Side-chain changes in a minibinder against a Trm112 family protein

The minibinder covered a largely hydrophobic surface of its target, a Trm112 family protein from the TACK group of archaea. This surface was formed mainly by a helix near the N-terminus, the loop after it and a second loop much further along the chain, with charged side chains among the nonpolar ones.

Target sequence: MKYRLLNILACPICKHFPLELYVIERKRYERDVKVEIPACDLYCGFKGKYVKELKEHECIECLKYEVVTGVLYCPNCGRWYPIIDEIPRMLPDNYRSRSEDLNFLKKYRDELPEKIVQEGRPYNLRSE

Starting binder, 63 residues: NELKKIKRFYYKIKKLNPSLFIYLVFAAMSINGKDLSEDEFYKAFLRVAKEVMPEEFEKLYNQ

A model of the two together, with the target as the first chain:
């Protein structure tokens, strides 16, 4: 997943924008990046700020990264969505696997905030 | 006619990689913070596919 996807993603349940991004693993690819700057019109996922609040843009460097493993978090409803193998898995609650979600949280517990690990929805490590 | 091309791409992904298809569908439903019309949904699906899988997108969309 590229950081620029945060410019367009809202929570699939409550429609809140922007989502928070927590990066666990990323890869940098040497690639020839040609882009109009700013590459994003609303929200810069790389800087974690609205584009209008930025004085400088790092869009060429930003577009060299892929987020391999991480979390998209909705601060409005408390839902979290894993990024696995570079793919954001933004499934509604009835498509979520409790065992897979808990295993993900157990594996990455030390790299994620307690608001996700202990209080995140639909599944967290507190409500086992 | 552009929508017809997007719909062909949509069904091609559904057939070739059902697991990835489901992830793209729900990511597309997450765009713009509102409920999408059918046409907006297919355009959103295309945008997500471009961003998530640019190499597979280029191979499959432009056939």
């Amino acid at each position: 997943m590229k950081y620029r996807l945060l410019n367009i993603l809202a929570c699939p349940i409550c429609k809140h924008f922007p989502l928070e991004l927590y990066v666990i693993e990323r890869k940098r690819y040497e690639r020839d990046v040609k882009v109009e700057i700013p590459a994003c019109d609303l929200y810069c996922g790389f800087k974690g700020k609205y584009v209008k609040e930025l004085k400088e843009h790092e869009c060429i460097e930003c577009l060299k990264y892929e987020v391999v493993t991480g979390v998209l978090y909705c601060p409005n409803c408390g839902r979290w969505y894993p990024i696995i193998d570079e793919i954001p898995r933004m499934l509604p609650d009835n498509y979520r696997s409790r065992s897979e979600d808990l295993n993900f949280l157990k594996k990455y517990r030390d790299e994620l905030p307690e608001k996700i690990v202990q209080e995140g929805r639909p599944y967290n490590l507190r409500s086992e | 006619n552009e929508l017809k091309k997007i719909k062909r791409f949509y069904y091609k992904i559904k057939k070739l990689n059902p697991s990835l298809f489901i992830y793209l569908v729900f990511a597309a439903m997450s765009i713009n913070g509102k409920d999408l019309s059918e046409d907006e949904f297919y355009k959103a699906f295309l945008r997500v596919a471009k961003e998530v899988m640019p190499e597979e997108f280029e191979k499959l969309y432009n056939q």

At the outset, binder helix 2 lay along the target stretch from Ile87 to Tyr95, while the following loop and helix 3 met the target helix bearing Arg4, Leu5 and Ile8. All structures and binding effects here, however plausible, were computed rather than measured. Each step was built on and compared with the current lead, the best design up to that point.

1. N32R had a strongly positive predicted effect. In the binder's loop, Asn32 had offered only a backbone hydrogen bond to target Ile8. Arginine kept it and added a salt bridge to target Asp41, a hydrogen bond to the Asn7 backbone and packing against Ile8, Phe17 and Leu42. Its long stem and charged tip probably suited this mixed patch, and the variant became the current lead.

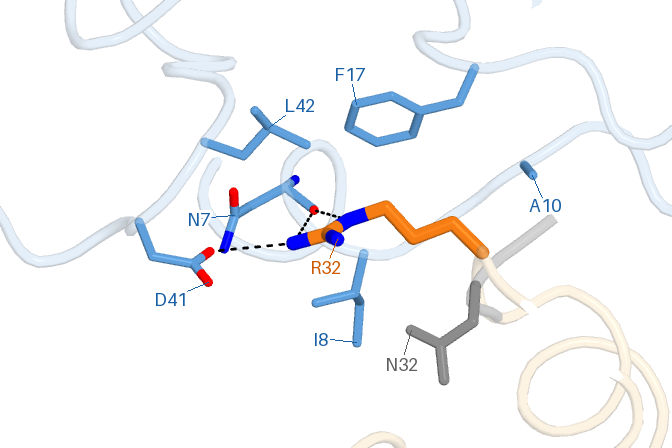
N32R, with the old side chain gray, the new one orange and target residues, including Asn7, Ile8, Phe17, Asp41 and Leu42, blue. In every panel, a dashed line is a polar contact in that particular model; some don't hold up in repeat predictions, and the text doesn't count them.

2. For F26K, in helix 2, the predicted effect was about neutral, so the lead stayed. Lysine lay against target Leu91, Pro92 and Tyr95 as phenylalanine had, although binder Ser30 lost contact with target Met90. Its hydrocarbon stem could apparently stand in for the ring.

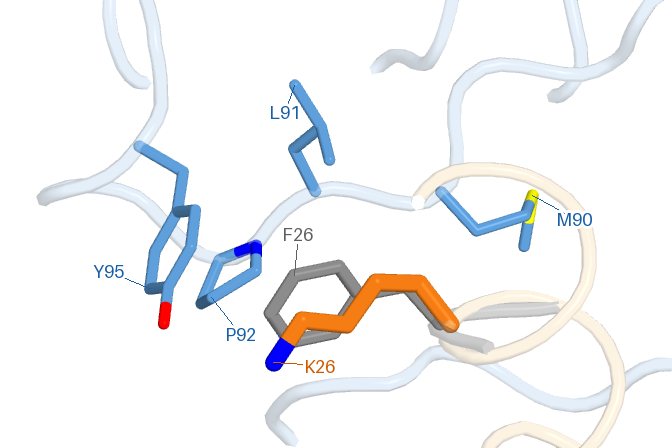
F26K beside target Met90, Leu91, Pro92 and Tyr95.

3. Y23Q was essentially neutral in the prediction and was not kept. From helix 2, Tyr23 had touched target Ile87, Arg89 and Leu91 and hydrogen-bonded to Arg89. Glutamine retained only the packing with Ile87 and Arg89, which suggested that these were the contacts that mattered.

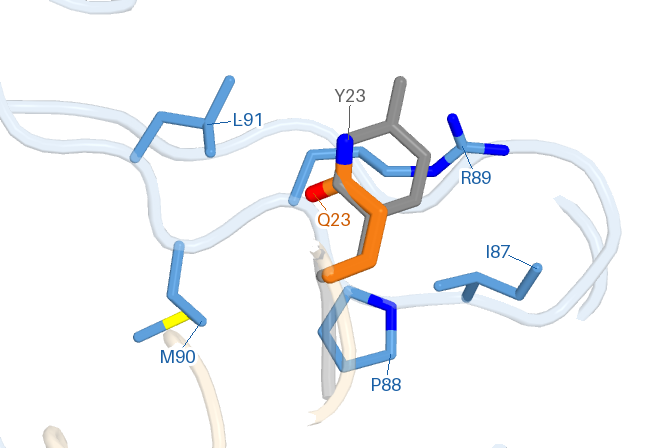
Y23Q with the target loop from Ile87 to Leu91.

4. Together, F26V and R32Y had a strongly negative predicted effect. The variant could not be placed reliably on the target, so its contacts were unknown. Valine has less reach than phenylalanine and tyrosine lacks arginine's charge, but their shares of the loss could not be separated.

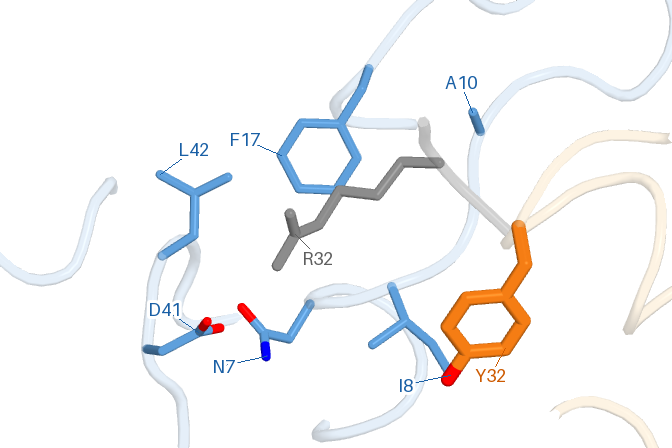
R32Y, laid onto the earlier design's pose, near target Ile8, Phe17, Asp41 and Leu42.

5. Y23F left predicted binding about unchanged, and tyrosine stayed. The ring still rested against target Ile87, Arg89 and Leu91 but made no hydrogen bond to Arg89. As in step 3, that bond seemed dispensable.

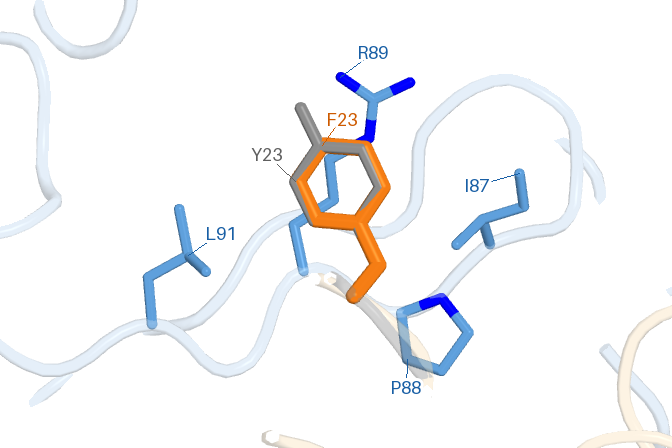
Y23F next to target Ile87, Pro88, Arg89 and Leu91.

6. The predicted effect of F26Q was negative. Where phenylalanine had covered target Leu91, Pro92 and Tyr95, glutamine only grazed Met90, Leu91 and Pro92. With a shorter nonpolar stem than lysine, it probably offered this patch too little hydrophobic surface.

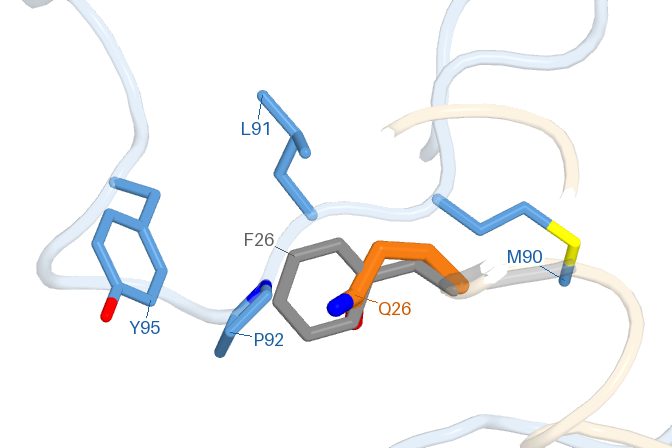
F26Q with target Met90, Leu91, Pro92 and Tyr95.

7. Pairing R32W with E51Y gave a large negative predicted effect. Tryptophan still reached target Phe17 and Leu42 but lost the bonds to Asp41 and the Asn7 backbone. In helix 3, binder Tyr51 lay against target Arg4, Leu5 and Ile8 without glutamate's salt bridge to Arg4. Aromatic packing apparently could not replace the two charge pairs, though neither change was tested alone.

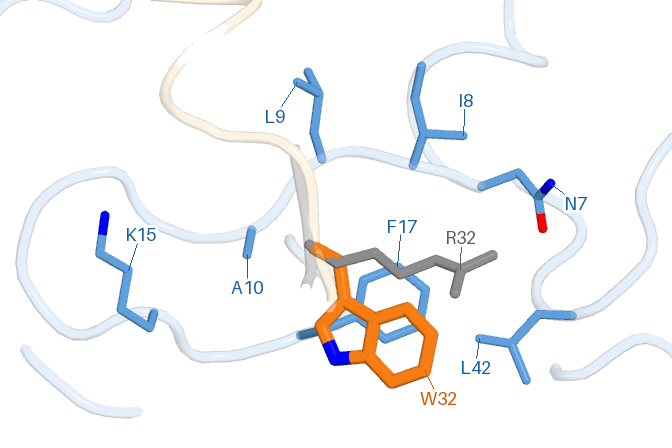
R32W among target Ile8, Ala10, Phe17 and Leu42.

8. F26T came out negative in the prediction. Threonine made only glancing contact with target Met90 and Leu91 and no longer reached Pro92 or Tyr95. Like step 6, this pointed to a need for nonpolar reach at binder position 26.

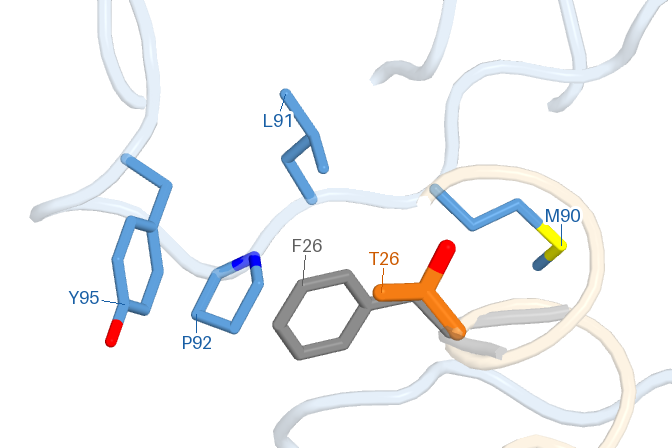
F26T alongside target Met90, Leu91, Pro92 and Tyr95.

9. With L20I and V52Q, the predicted effect was negative. In helix 2, binder Ile20 met target Ile87 as leucine had. In helix 3, Gln52 traded valine's packing against target Ile87 and Pro88 for a hydrogen bond to the Glu86 backbone, and binder Glu51 lost its backbone bond to target Lys2. The trade was a plausible cause, but the pair left that unproven.

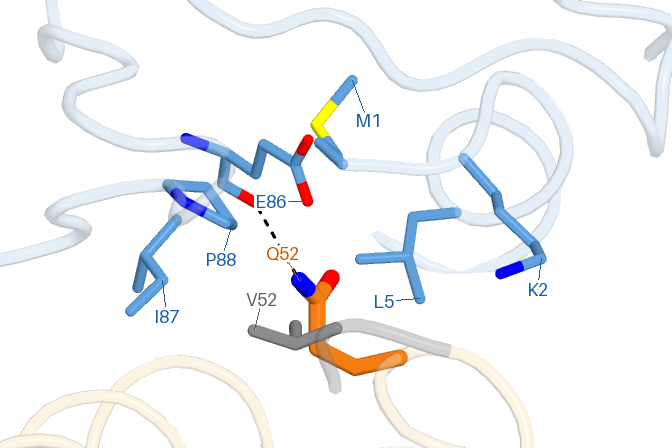
V52Q near target Lys2, Leu5, Glu86, Ile87 and Pro88.

10. E51D had a positive predicted effect. Aspartate preserved glutamate's salt bridge to target Arg4, backbone hydrogen bond to Lys2 and contact with Leu5, and added packing against Lys2 and Arg4. The shorter acid may have fitted more snugly while supplying the same charge. It joined Arg32 in the current lead.

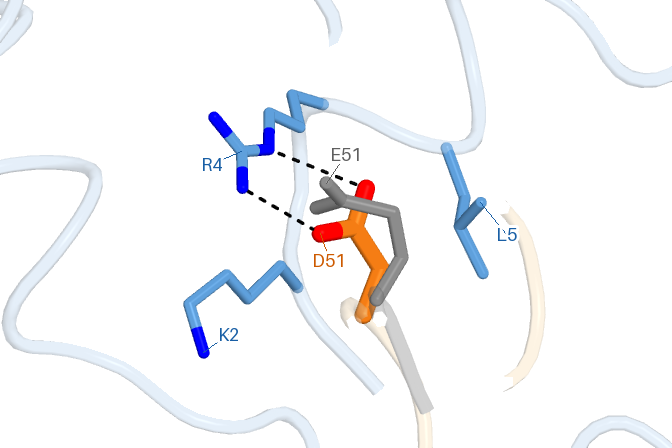
E51D with target Lys2, Arg4 and Leu5.

11. The prediction for Y23R with R47L was negative. Binder Arg23 lost tyrosine's contact with target Leu91 and brought a positive charge close to Arg89, while binder Leu20 came away from target Ile87. In helix 3, Leu47 touched target Ile8 as arginine had. Charge repulsion was a likely contributor, although R47L could not be cleared.

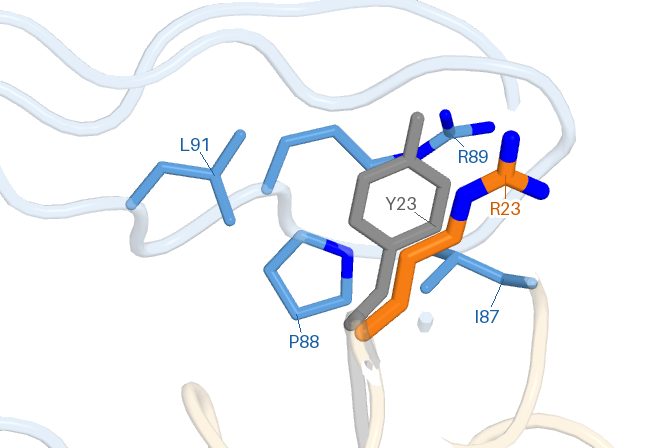
Y23R beside target Ile87, Pro88, Arg89 and Leu91.

12. Combining Y23F and R32N had a strongly negative predicted effect. Phe23 kept the ring's packing, but Asn32 was left with just the backbone bond to target Ile8. Since Y23F alone had been neutral and R32N reversed step 1, losing arginine probably explained most of the drop.

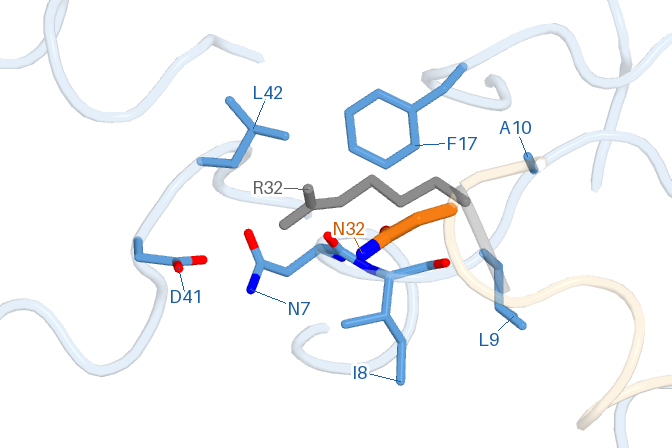
R32N among target Asn7, Ile8, Phe17, Asp41 and Leu42.

13. For S30L, the predicted effect was negative and large. Ser30, in binder helix 2, had nestled against target Pro12 and Met90 with a backbone hydrogen bond to Ala10. Leucine lost all three and touched target Lys15 instead. It was probably too bulky for a spot where the two backbones met.

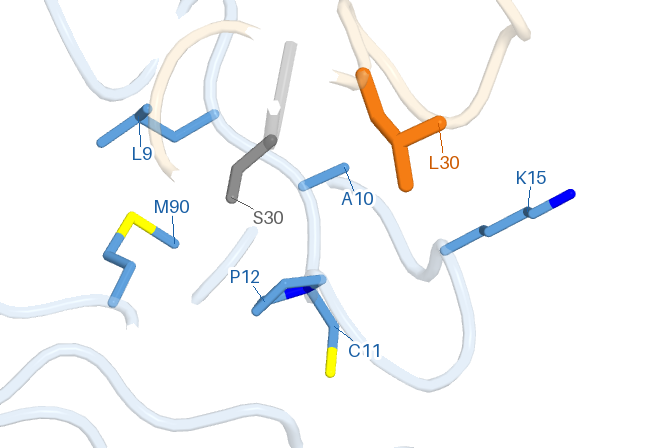
S30L with target Ala10, Pro12, Lys15 and Met90.

14. Y23I had a negative predicted effect. Isoleucine touched only target Arg89, and binder Leu20 also lost its hold on target Ile87. Glutamine and phenylalanine had both maintained contact with Ile87, so branching close to the backbone may have spoiled the fit there.

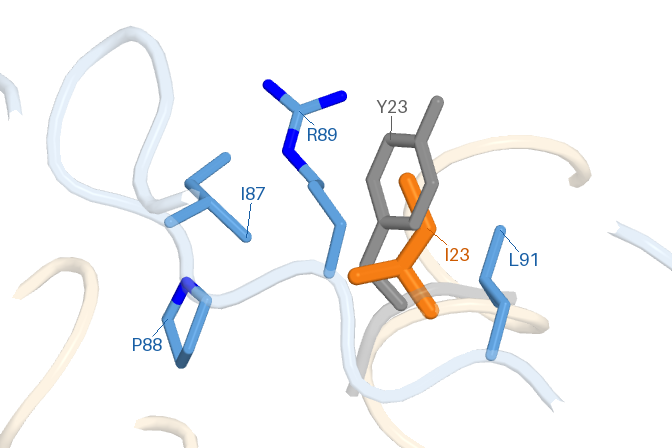
Y23I near target Ile87, Pro88, Arg89 and Leu91.

15. L20V plus A27F, both in helix 2, was strongly negative in the prediction. Val20 scarcely reached target Ile87. Ala27 had only brushed target Leu9 and Met90, whereas phenylalanine pressed against Leu5, Leu9 and Pro88. Binder Asp51 also lost its contacts with target Lys2 and its packing against Arg4. The ring may have wedged the surfaces apart, though the shortened residue 20 could also have contributed.

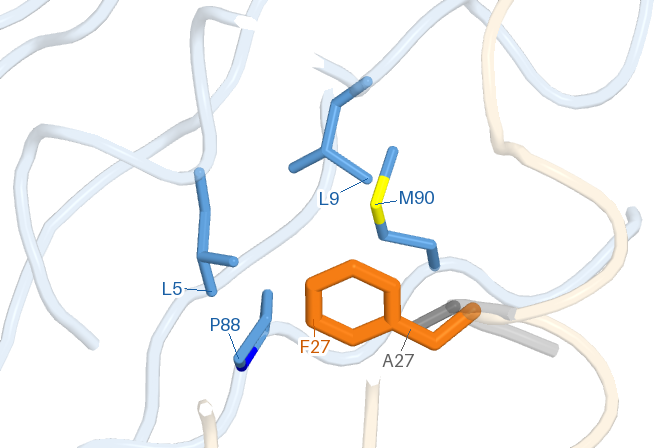
A27F among target Leu5, Leu9, Pro88 and Met90.

16. R47F was roughly neutral in predicted effect and was not carried forward. Phenylalanine kept arginine's contact with target Ile8 and added Leu5. The contacts did not explain why the extra packing brought no gain.

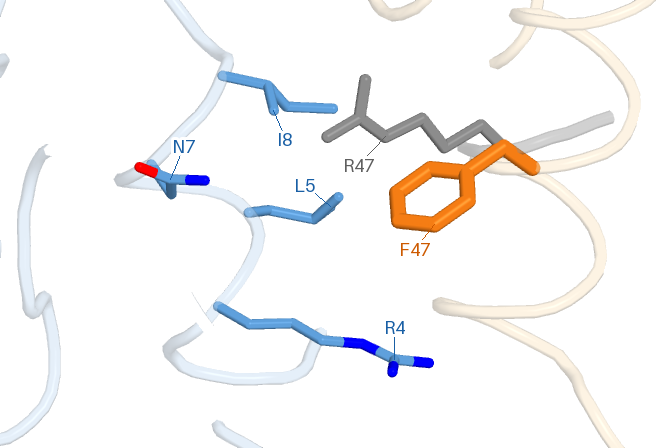
R47F alongside target Arg4, Leu5, Asn7 and Ile8.

17. Together, I22F and P54G had a positive predicted effect. In helix 2, Ile22 had only skimmed target Leu91, while phenylalanine settled against both Leu91 and Tyr95. Binder loop position 54 stayed in faint contact with target Lys2 and Glu66, and binder Lys50 came near the like-charged target Arg4. The ring's packing was the more visible explanation, but glycine's flexibility might also have helped. Both changes entered the current lead.

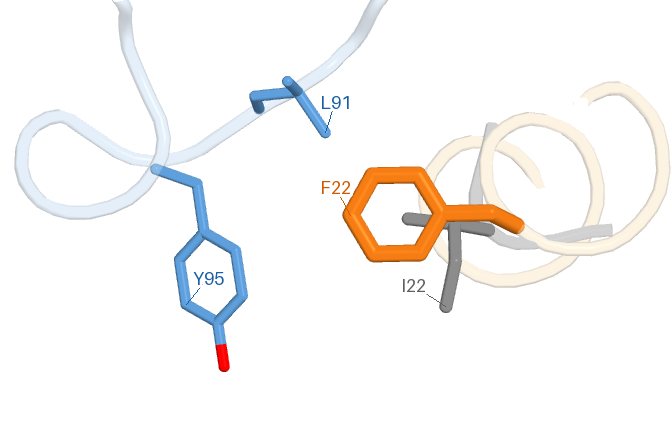
I22F beside target Leu91 and Tyr95.

18. The predicted effect of R32D with D51N was strongly negative. No dependable model of the complex emerged, so only general chemistry could be offered. Binder Asp32 would be expected to repel target Asp41, and neutral Asn51 could not form a salt bridge with target Arg4.

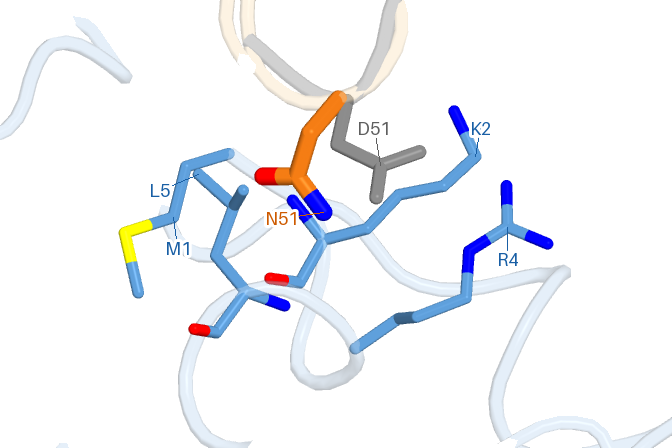
D51N, laid onto the earlier design's pose, with target Met1, Lys2, Arg4 and Leu5.

The best design came from step 17 and carried I22F, N32R, E51D and P54G. Its predicted binding was far better than that of the start, and its interface was modelled with confidence.

Final binder: NELKKIKRFYYKIKKLNPSLFFYLVFAAMSIRGKDLSEDEFYKAFLRVAKDVMGEEFEKLYNQ

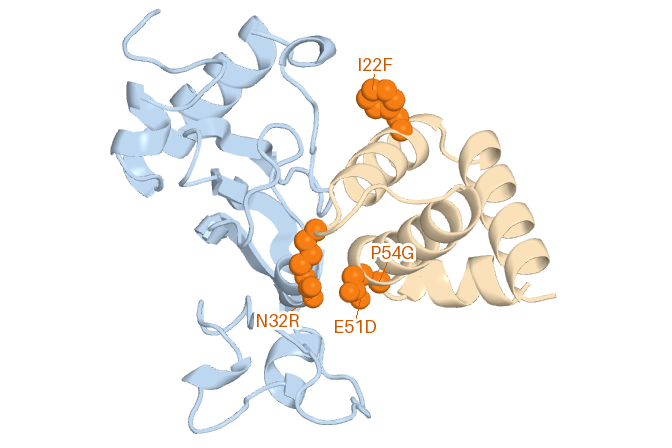
The whole final complex, with the target pale blue, the binder pale orange and side chains that differ from the start as orange spheres.

Against this target, the predictions favored hydrophobic packing supported by two charge pairs. The clearest preference was for arginine at binder position 32, reaching across target Ile8, Phe17 and Leu42 to Asp41. At binder position 51, aspartate was preferred to glutamate opposite target Arg4.

On target Leu91, Pro92 and Tyr95, they favored a ring or long hydrocarbon stem at binder position 26, and probably a second ring at 22, which was tested only alongside Gly54. Position 23 accepted tyrosine, phenylalanine or glutamine, all of which touched both target Ile87 and Arg89. Binder Leu20, Ile31 and Val52 completed the nonpolar contact, a small serine suited position 30, and position 47 took either arginine or phenylalanine.

The predictions argued against giving up Arg32, adding bulk at 30, using shorter polar residues at 26 or placing isoleucine at 23. Less certainly, because the evidence came from paired changes, they also disfavored a positive charge at 23, a large ring at 27, an uncharged residue at 51 and a polar one at 52.